An arginine on a loop near the N-terminus of toxin CcdB, from unclassified Xanthomonadales, stood out at this site, offering both a positive charge and a long stem for other side chains to lie against. The binder was an antibody Fv. All structures and binding effects described here were computed, and none was measured in an experiment.

Target sequence, possibly one domain of the protein: MVIRRFDVYRNPEPRSTRSFPYLLVIQSELLDALPTVVVVPLVRTSMLGGRPAERLNPELIVDGEKVYMLTQQLGAVSIKSLTKYLSNLDAARDVITLALDFLFTGI

Starting design: VH: QVQLVQSGAEVKKPGASVKVSCKASGYTGPIPVMHWVRQAPGQGLEWIGEFITKDGETNYNEKFKSKATMTVDTSTNTAYMELSSLRSEDTAVYYCASFGVDIDLSFKSYWGQGTLVTVSS VL: DIQMTQSPSSLSASVGDRVTITCSASSSVSSVYWYQQKPGKAPKLLIYDTDSLQSGVPSRFSGSGSGTDYTFTISSLQPEDIATYYCQQFEYGPLTFGQGTKVEIK

The two are predicted to dock like this:
């Protein structure tokens, strides 16, 4: 199984699935020897309790559902925990990349 | 401190309408989502619906879809719920609430003080 | 719609007693939320995501469960805990609450 950059997987943590239904892979598939992968949680718009930051937390669409990318909440998960592939958001790569660039460089 | 302050109690006759307001303060910017919940006397809590301020999307409990209309004025950070064609069974305390996950992954829950709407002939 | 059924509907216990309230969902949910409501007041969230304590909530309150069966516990009942408690699912529209459990002191 190859996990690709901008793949979206179902969040494997059952107790928070409503709030954070999806994890967005932001790690390059060229790093496929690593046992972990860096992901960003996607929060369901209806579960949003605070104001998302304009550039840092862009809105994305996963299977017709609106979510927000919580870029500053990125983390590593075991590759083995990512079992439910949903889609790939390469079509939104510019928006995702701008959010990541803003997080790390401020530009 | 985030506070939700609702308009005062209303007494209405059957067939009338009422508009309840809910002003949010202490937010930096618009409320992301506003919920409305009712509680009839001596009864439990019922969710009426939610208004998502970014795009104006509404999701109603089907039970209330023809009864309630939710709006938000983002310039004043004030949510409104209008109840139409009031009947005696619409007598209840109506709450606004803002709850959900903040950008720090913590869960936030804020409730207005409630607005009693009494429908009597 | 997912129905949330609490048990018991009411209970009476002494100060210091362990109090347990159950909440059953009509179909599987990922988590539940627990609220406290005192007479004349708005509900107050105590527990989110099944077992996470809201900020400022005393540690005597706890939650557990999964699937369709969830439990709320007060480890040592205090006089200020007299209230009605509600569970809520926040996963599927319409969002639904349990019918409530009234807790009183003997």
């Amino acid at each position: 199984m190859v996990i690709r950059r901008f793949d979206v997987y179902r969040n494997p943590e059952p107790r928070s699935t409503r709030s954070f239904p999806y994890l967005l892979v932001i790690q390059s598939e060229l790093l496929d020897a690593l046992p972990t992968v860096v992901v960003v949680p996607l929060v369901r718009t209806s579960m949003l309790g605070g104001r998302p930051a304009e550039r840092l937390n862009p809105e994305l669409i996963v299977d017709g559902e609106k979510v927000y990318m919580l870029t500053q909440q990125l983390g590593a998960v075991s590759i083995k925990s990512l079992t439910k592939y949903l889609s790939n958001l390469d079509a939104a790569r510019d928006v995702i990349t701008l959010a990541l660039d803003f997080l790390f460089t401020g530009i | 401190q985030v506070q939700l302050v609702q308009s005062g109690a209303e007494v209405k006759k059957p067939g009338a309408s009422v508009k309840v307001s809910c002003k949010a303060s202490g937010y930096t910017g618009p409320i992301p989502v506003m919920h409305w919940v009712r509680q009839a006397p001596g009864q439990g809590l019922e969710w009426i619906g939610e208004f998502i301020t970014k795009d104006g999307e509404t999701n109603y409990n089907e039970k209330f879809k023809s009864k309630a209309t939710m709006t938000v004025d983002t310039s004043t950070n004030t949510a409104y719920m209008e109840l139409s064609s009031l009947r005696s069974e619409d007598t209840a305390v109506y709450y606004c609430a803002s709850f959900g996950v903040d950008i720090d992954l913590s869960f936030k829950s804020y409730w207005g003080q409630g607005t009693l709407v009494t429908v009597s002939s | 719609d997912i129905q949330m059924t609490q048990s018991p509907s009411s209970l009476s216990a002494s100060v210091g007693d362990r109090v347990t309230i159950t909440c059953s969902a009509s179909s599987s949910v990922s988590s539940v939320y627990w609220y406290q409501q005192k007479p004349g007041k708005a509900p107050k969230l105590l527990i989110y995501d099944t077992d996470s304590l809201q900020s400022g909530v005393p540690s005597r309150f706890s939650g557990s469960g999964s699937g369709t069966d969830y439990t709320f516990t007060i480890s040592s009942l205090q006089p200020e805990d007299i209230a009605t408690y509600y569970c809520q699912q926040f996963e599927y529209g319409p969002l639904t609450f349990g019918q409530g459990t009234k807790v009183e002191i003997k």

Numbering is sequential along each chain and follows no antibody scheme. Binder residues are marked VH or VL, and unmarked residues belong to the target.

In the starting model, VL faced the loop containing that arginine, R18, and VL D51 formed a salt bridge with nearby R15. VH covered the stretch from S46 to R51, where VH V101 made backbone-to-backbone hydrogen bonds with M47 and G49. CDR-H3 also reached F20 and Q73.

The first candidate combined VH T28->V in CDR-H1 with VL S31->Y in CDR-L1. The threonine had only grazed R51, and the serine R15. The pair ranked lower than the starting design and was dropped. The mutant could not be placed on the target with confidence, so neither its contacts nor the share of each mutation could be judged.

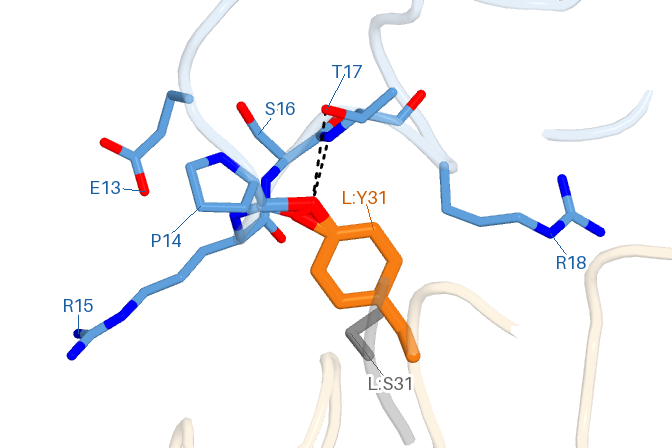
VL S31->Y beside target residues E13 to R18, with the old side chain gray, the new one orange and the target blue. Only one of the repeated predictions is pictured each time, with dashes for its possible hydrogen bonds; the text goes by what most predictions agree on, which may be fewer bonds.

VH G29->W put the largest side chain at a CDR-H1 position that had made only slight contact with R51. Predicted affinity increased, and this became the best design so far. The tryptophan packed against R51, while VH K54 gained a hydrogen bond to Y68 and VH V101 lost its packing on F20. An indole ring can lie along an arginine's stem and guanidinium group, so it probably supplied contact surface that glycine lacked.

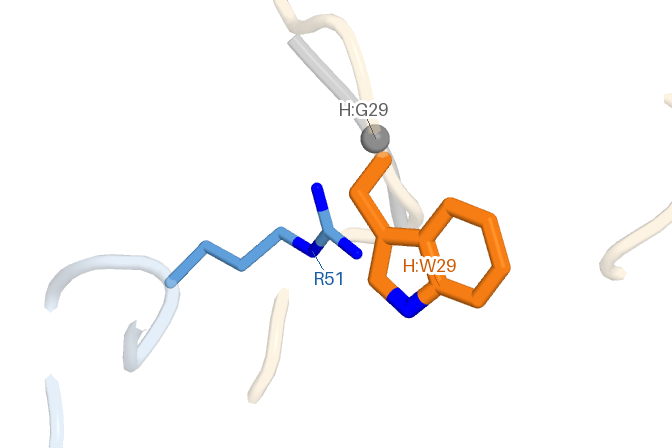
VH G29->W with target R51.

Another tryptophan was tried with VH D55->W, replacing a CDR-H2 aspartate that formed a salt bridge with K66. This mutation was predicted to be harmful, and the aspartate stayed. No reliable binding arrangement emerged. Losing the charge pair or adding so much bulk might have been responsible, but the model could not distinguish them.

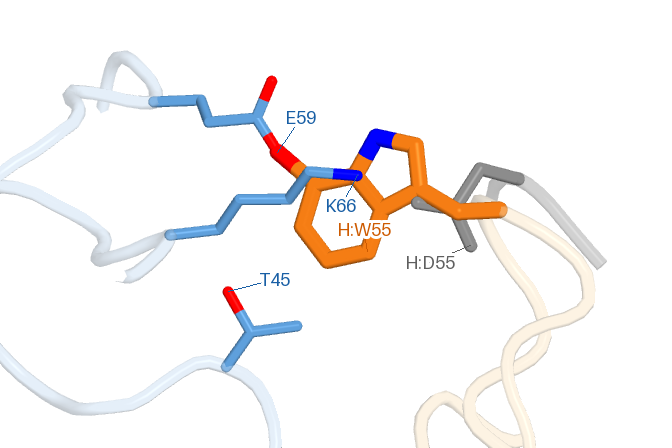
VH D55->W with target T45, E59 and K66.

The next candidate introduced tyrosines through VH G100->Y and VL D49->Y. The CDR-H3 glycine had lightly touched M47, L48 and G49, and the CDR-L2 aspartate had brushed R15 and S19. Together the mutations were predicted to stabilize the complex, and both were carried forward. VH Y100 packed on G49, VL Y49 lay against R15 and S16, and the binder shifted on the target.

In the new position, VH V101 recovered F20, VH I103 packed on L48, and VL S52 hydrogen-bonded to R15. VH V101 left S19, VH I103 left L70, and the salt bridge from VH D55 to K66 disappeared, suggesting that it was dispensable in this arrangement. The rings plausibly filled out loose contacts, although neither could be credited alone.

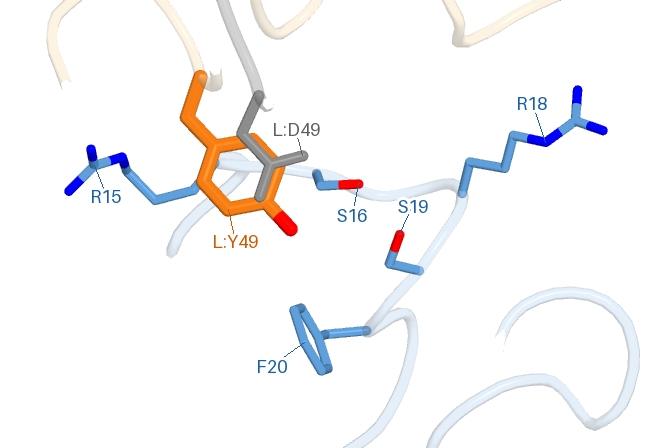
VL D49->Y with target R15, S16, R18, S19 and F20.

In CDR-L3, VL F90->W enlarged a ring that packed on both R18 and M47. The candidate ranked below the best design so far and was set aside. Tryptophan kept both contacts and made a backbone hydrogen bond to R18, and VH W29 gained packing on G50 and R51. These contacts did not explain the decline, though the larger ring may have fitted less comfortably.

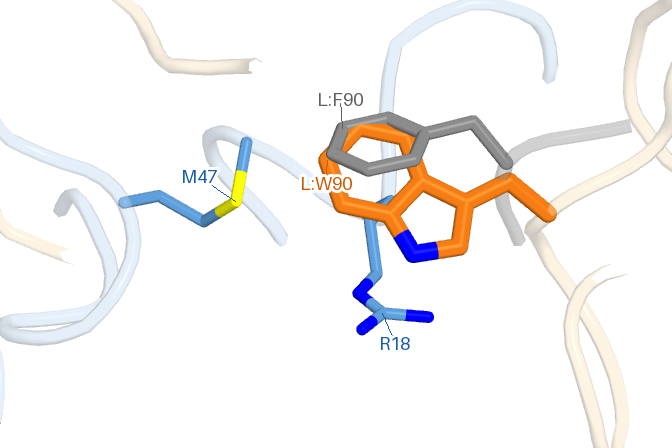
VL F90->W with target R18 and M47.

Next door, VL E91->D shortened a glutamate that had hydrogen-bonded to T17. The change was predicted to be helpful and joined the best design so far. Aspartate packed against T17 in place of that bond. It carries the same charge on a shorter, less flexible arm, which may have sat more easily against the loop, but the contacts offered no firm explanation.

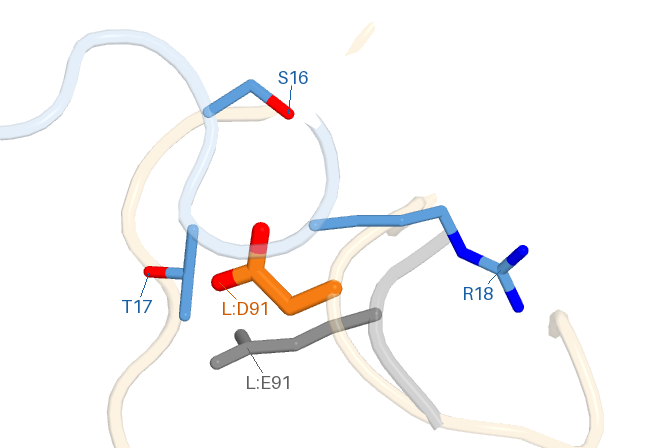
VL E91->D with target S16, T17 and R18.

VH I103->L and VH L105->A were then made together in CDR-H3. The isoleucine had packed on L48 and formed a backbone hydrogen bond to Q73, while the leucine had rested on F20 and Q73. With this pair predicted affinity rose, so both were kept. VH L103 still packed on L48, but its backbone bond now went to Q72. VH A105 reached the same partners as the larger leucine. Moving a branch point and trimming bulk may have let the loop settle better, though the two effects were not separated.

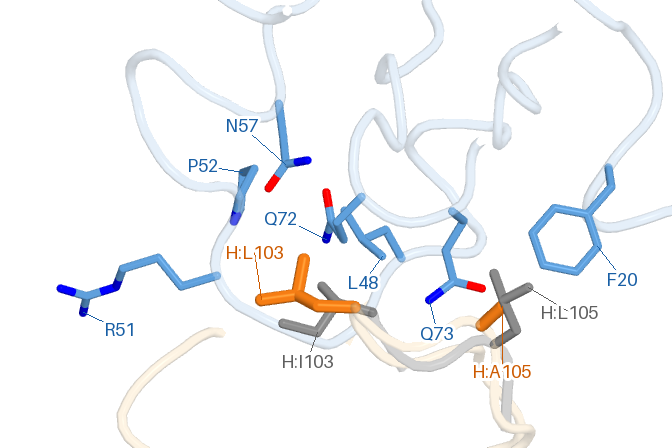
VH I103->L and VH L105->A with target F20, L48, R51, Q72 and Q73.

The following candidate paired VH D104->N with VL F90->Q. The CDR-H3 aspartate had made a backbone hydrogen bond to Q73, and the phenylalanine had combined a backbone bond to R18 with packing on R18 and M47. The combination was predicted to destabilize the complex and was not adopted. VH N104 only skimmed Q73, and VL Q90 kept the backbone bond without the packing. VH V101 gained contact with S19, and VL D51 formed a salt bridge with R15. Loss of the ring was a plausible cause, but this pair alone could not establish it.

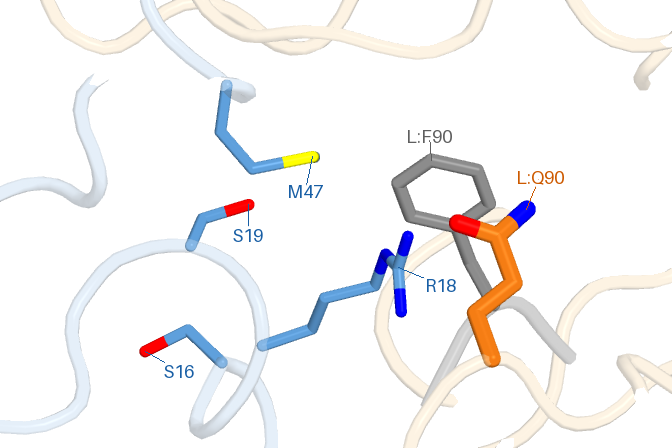
VL F90->Q with target S16, R18, S19 and M47.

VH T28->A came with VL F90->D, changing the threonine at the fringe of R51 and the same ring against R18 and M47. Predicted affinity decreased, leaving the best design so far unchanged. VH A28 had no consistent target contact. VL D90 held on to R18 through its backbone and by packing, but lost M47. VL G93 gained a backbone bond to R18, while VH A105 lost F20. An acid beside an arginine looks attractive, yet it is a poor partner for methionine, which may account for part of the result.

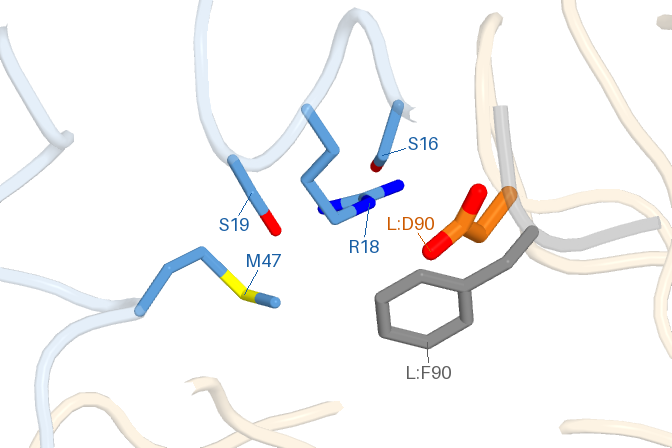
VL F90->D with target S16, R18, S19 and M47.

VL S30->A and VL Y49->R both altered contacts with the target's N-terminal loop. The CDR-L1 serine had packed on P14 and hydrogen-bonded to the backbone of T17, and the tyrosine had covered R15 and S16. This candidate ranked far lower and was discarded. Alanine, with no hydroxyl, merely brushed P14, R15 and T17, and arginine packed on R15 without S16. VL S52 lost its bond to R15, although VL D51 gained a salt bridge there and VH K54 packed on T45. The missing hydroxyl, the missing ring and a positive charge beside R15 could each have contributed.

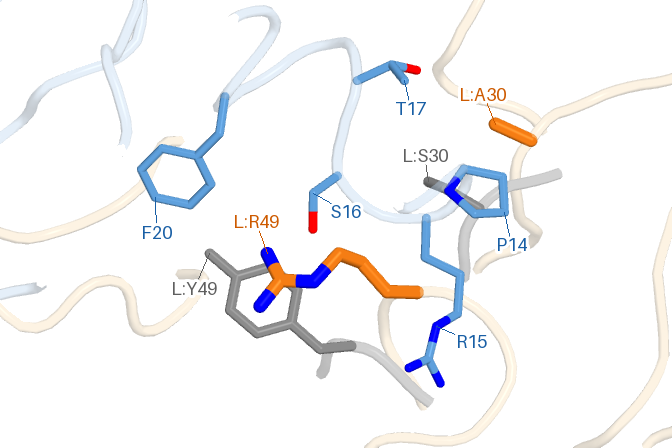
VL Y49->R and VL S30->A with target P14, R15, S16, T17 and F20.

VL F90->Q was then tested by itself, again removing the ring that lay on R18 and M47. On its own it was predicted to be harmful, and phenylalanine remained. Glutamine kept only a faint contact with R18, and VL S30 lost its bond to T17. New packing of VH P32 and VH Y100 on M47, and of VH K54 on T45, apparently did not compensate. Together with the tryptophan and aspartate results, this suggested a preference for a nonpolar ring of phenylalanine's size.

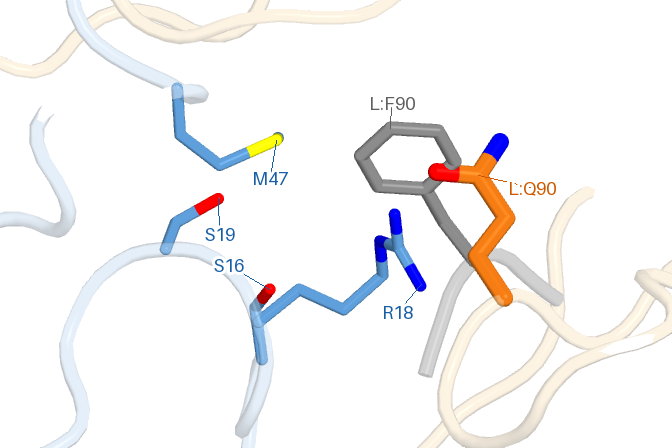
VL F90->Q with target S16, R18, S19 and M47.

VH V101->M lengthened the residue that packed on F20 and M47 and paired its backbone with M47 and G49. The mutant ranked lower, so valine was retained. Methionine preserved the backbone bonds and the F20 contact but packed on V43 instead of M47, and VL D51 gained a salt bridge with R15. A compact, branched side chain probably suited this spot better than a long, flexible one.

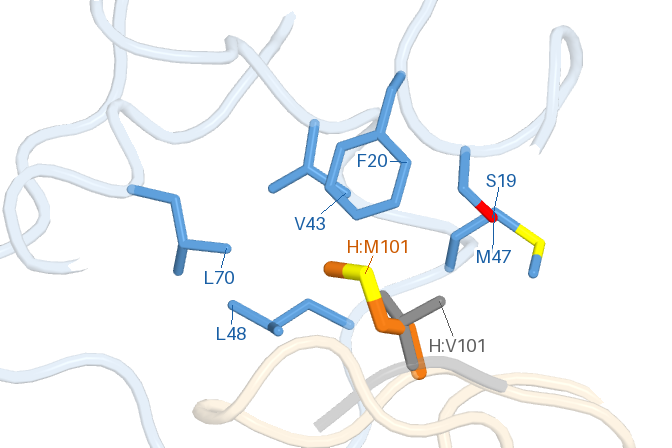
VH V101->M with target F20, V43, M47 and L48.

VH V33->A was combined with a return to VH D104->N. The CDR-H1 valine had been in marginal contact with S46, and the aspartate had its backbone bond to Q73. The pair was predicted to stabilize the complex and became the best design so far. VH A33 and VH N104 touched those respective partners only lightly, but VH P32 gained packing on S46. The smaller alanine may have let its neighbor approach, though neither mutation was tested alone. The result also fitted the idea that VL F90->Q had caused the decline when previously paired with this asparagine.

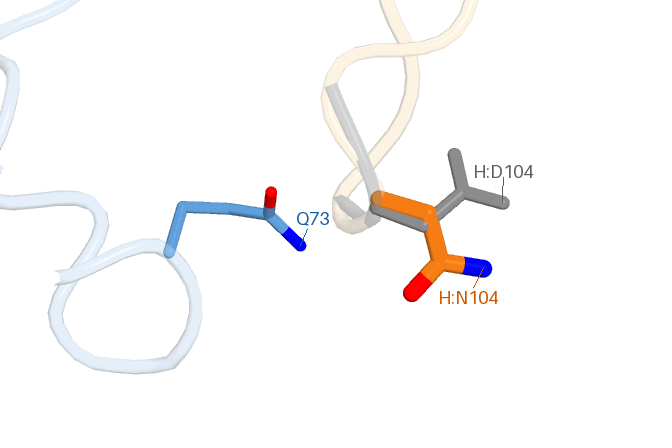
VH D104->N with target Q73.

VL S52->A removed a CDR-L2 hydroxyl from a residue that hydrogen-bonded to R15. The mutation was predicted to be harmless, ranking about level with the best design so far, which kept its serine. Alanine made no lasting contact with the target. The bond probably contributed little, as often happens when water can satisfy the same groups.

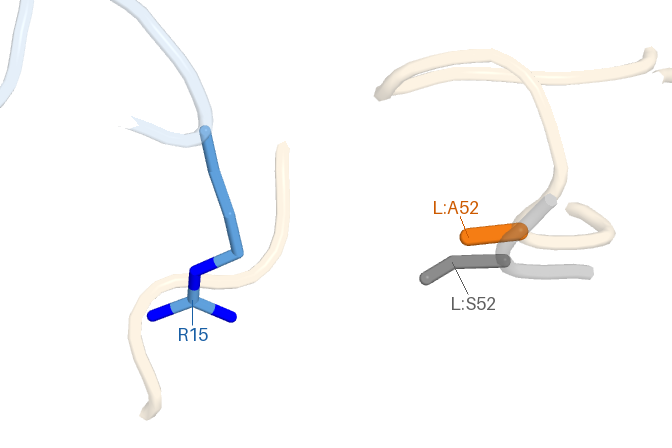
VL S52->A with target R15.

VL Y49->I exchanged the ring on R15 and S16 for a branched aliphatic side chain. Predicted affinity fell sharply, and the tyrosine stayed. Isoleucine packed on R15 but missed S16, as arginine had. VH V101 also lost its packing on M47, and VL D91 on T17. This single mutation suggested that hydrophobicity was not enough, and that tyrosine's broad face helped seat the wider interface.

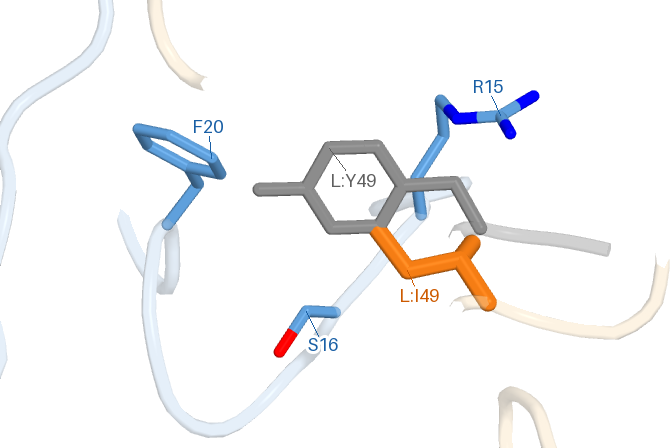
VL Y49->I with target R15, S16 and F20.

The best design overall carried VH G29->W, V33->A, G100->Y, I103->L, D104->N and L105->A, together with VL D49->Y and E91->D. It ranked far higher than the start, and its interface was predicted with confidence.

Final design: VH: QVQLVQSGAEVKKPGASVKVSCKASGYTWPIPAMHWVRQAPGQGLEWIGEFITKDGETNYNEKFKSKATMTVDTSTNTAYMELSSLRSEDTAVYYCASFYVDLNASFKSYWGQGTLVTVSS VL: DIQMTQSPSSLSASVGDRVTITCSASSSVSSVYWYQQKPGKAPKLLIYYTDSLQSGVPSRFSGSGSGTDYTFTISSLQPEDIATYYCQQFDYGPLTFGQGTKVEIK

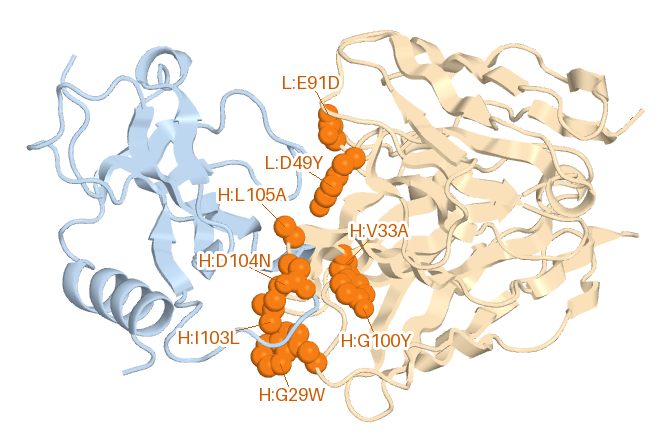
The whole final complex, with the target pale blue, the binder pale orange and side chains that differ from the start shown as orange spheres.

The predictions favored a binder that held both the P14 to F20 loop and the S46 to P52 stretch with well-fitted side chains. The clearest preferences were tyrosine at VL 49 against R15 and S16, phenylalanine at VL 90 across R18 and M47, and tryptophan at VH 29 over G49 to P52. Compact valine was favored at VH 101, with its backbone paired to M47 and G49, as was the shorter acid at VL 91 beside T17. Tyrosine at VH 100, leucine at VH 103, asparagine at VH 104 and alanines at VH 33 and VH 105 were supported only in combinations.

Around this core, the final model placed VH E50 against R18, VL D51 against R15 and VH K54 against E59, charge pairs that were never tested directly. The VL S52 hydroxyl appeared optional. The predictions argued against replacing the ring at VL 49, putting a polar or larger residue at VL 90, lengthening VH 101, or placing tryptophan at VH 55.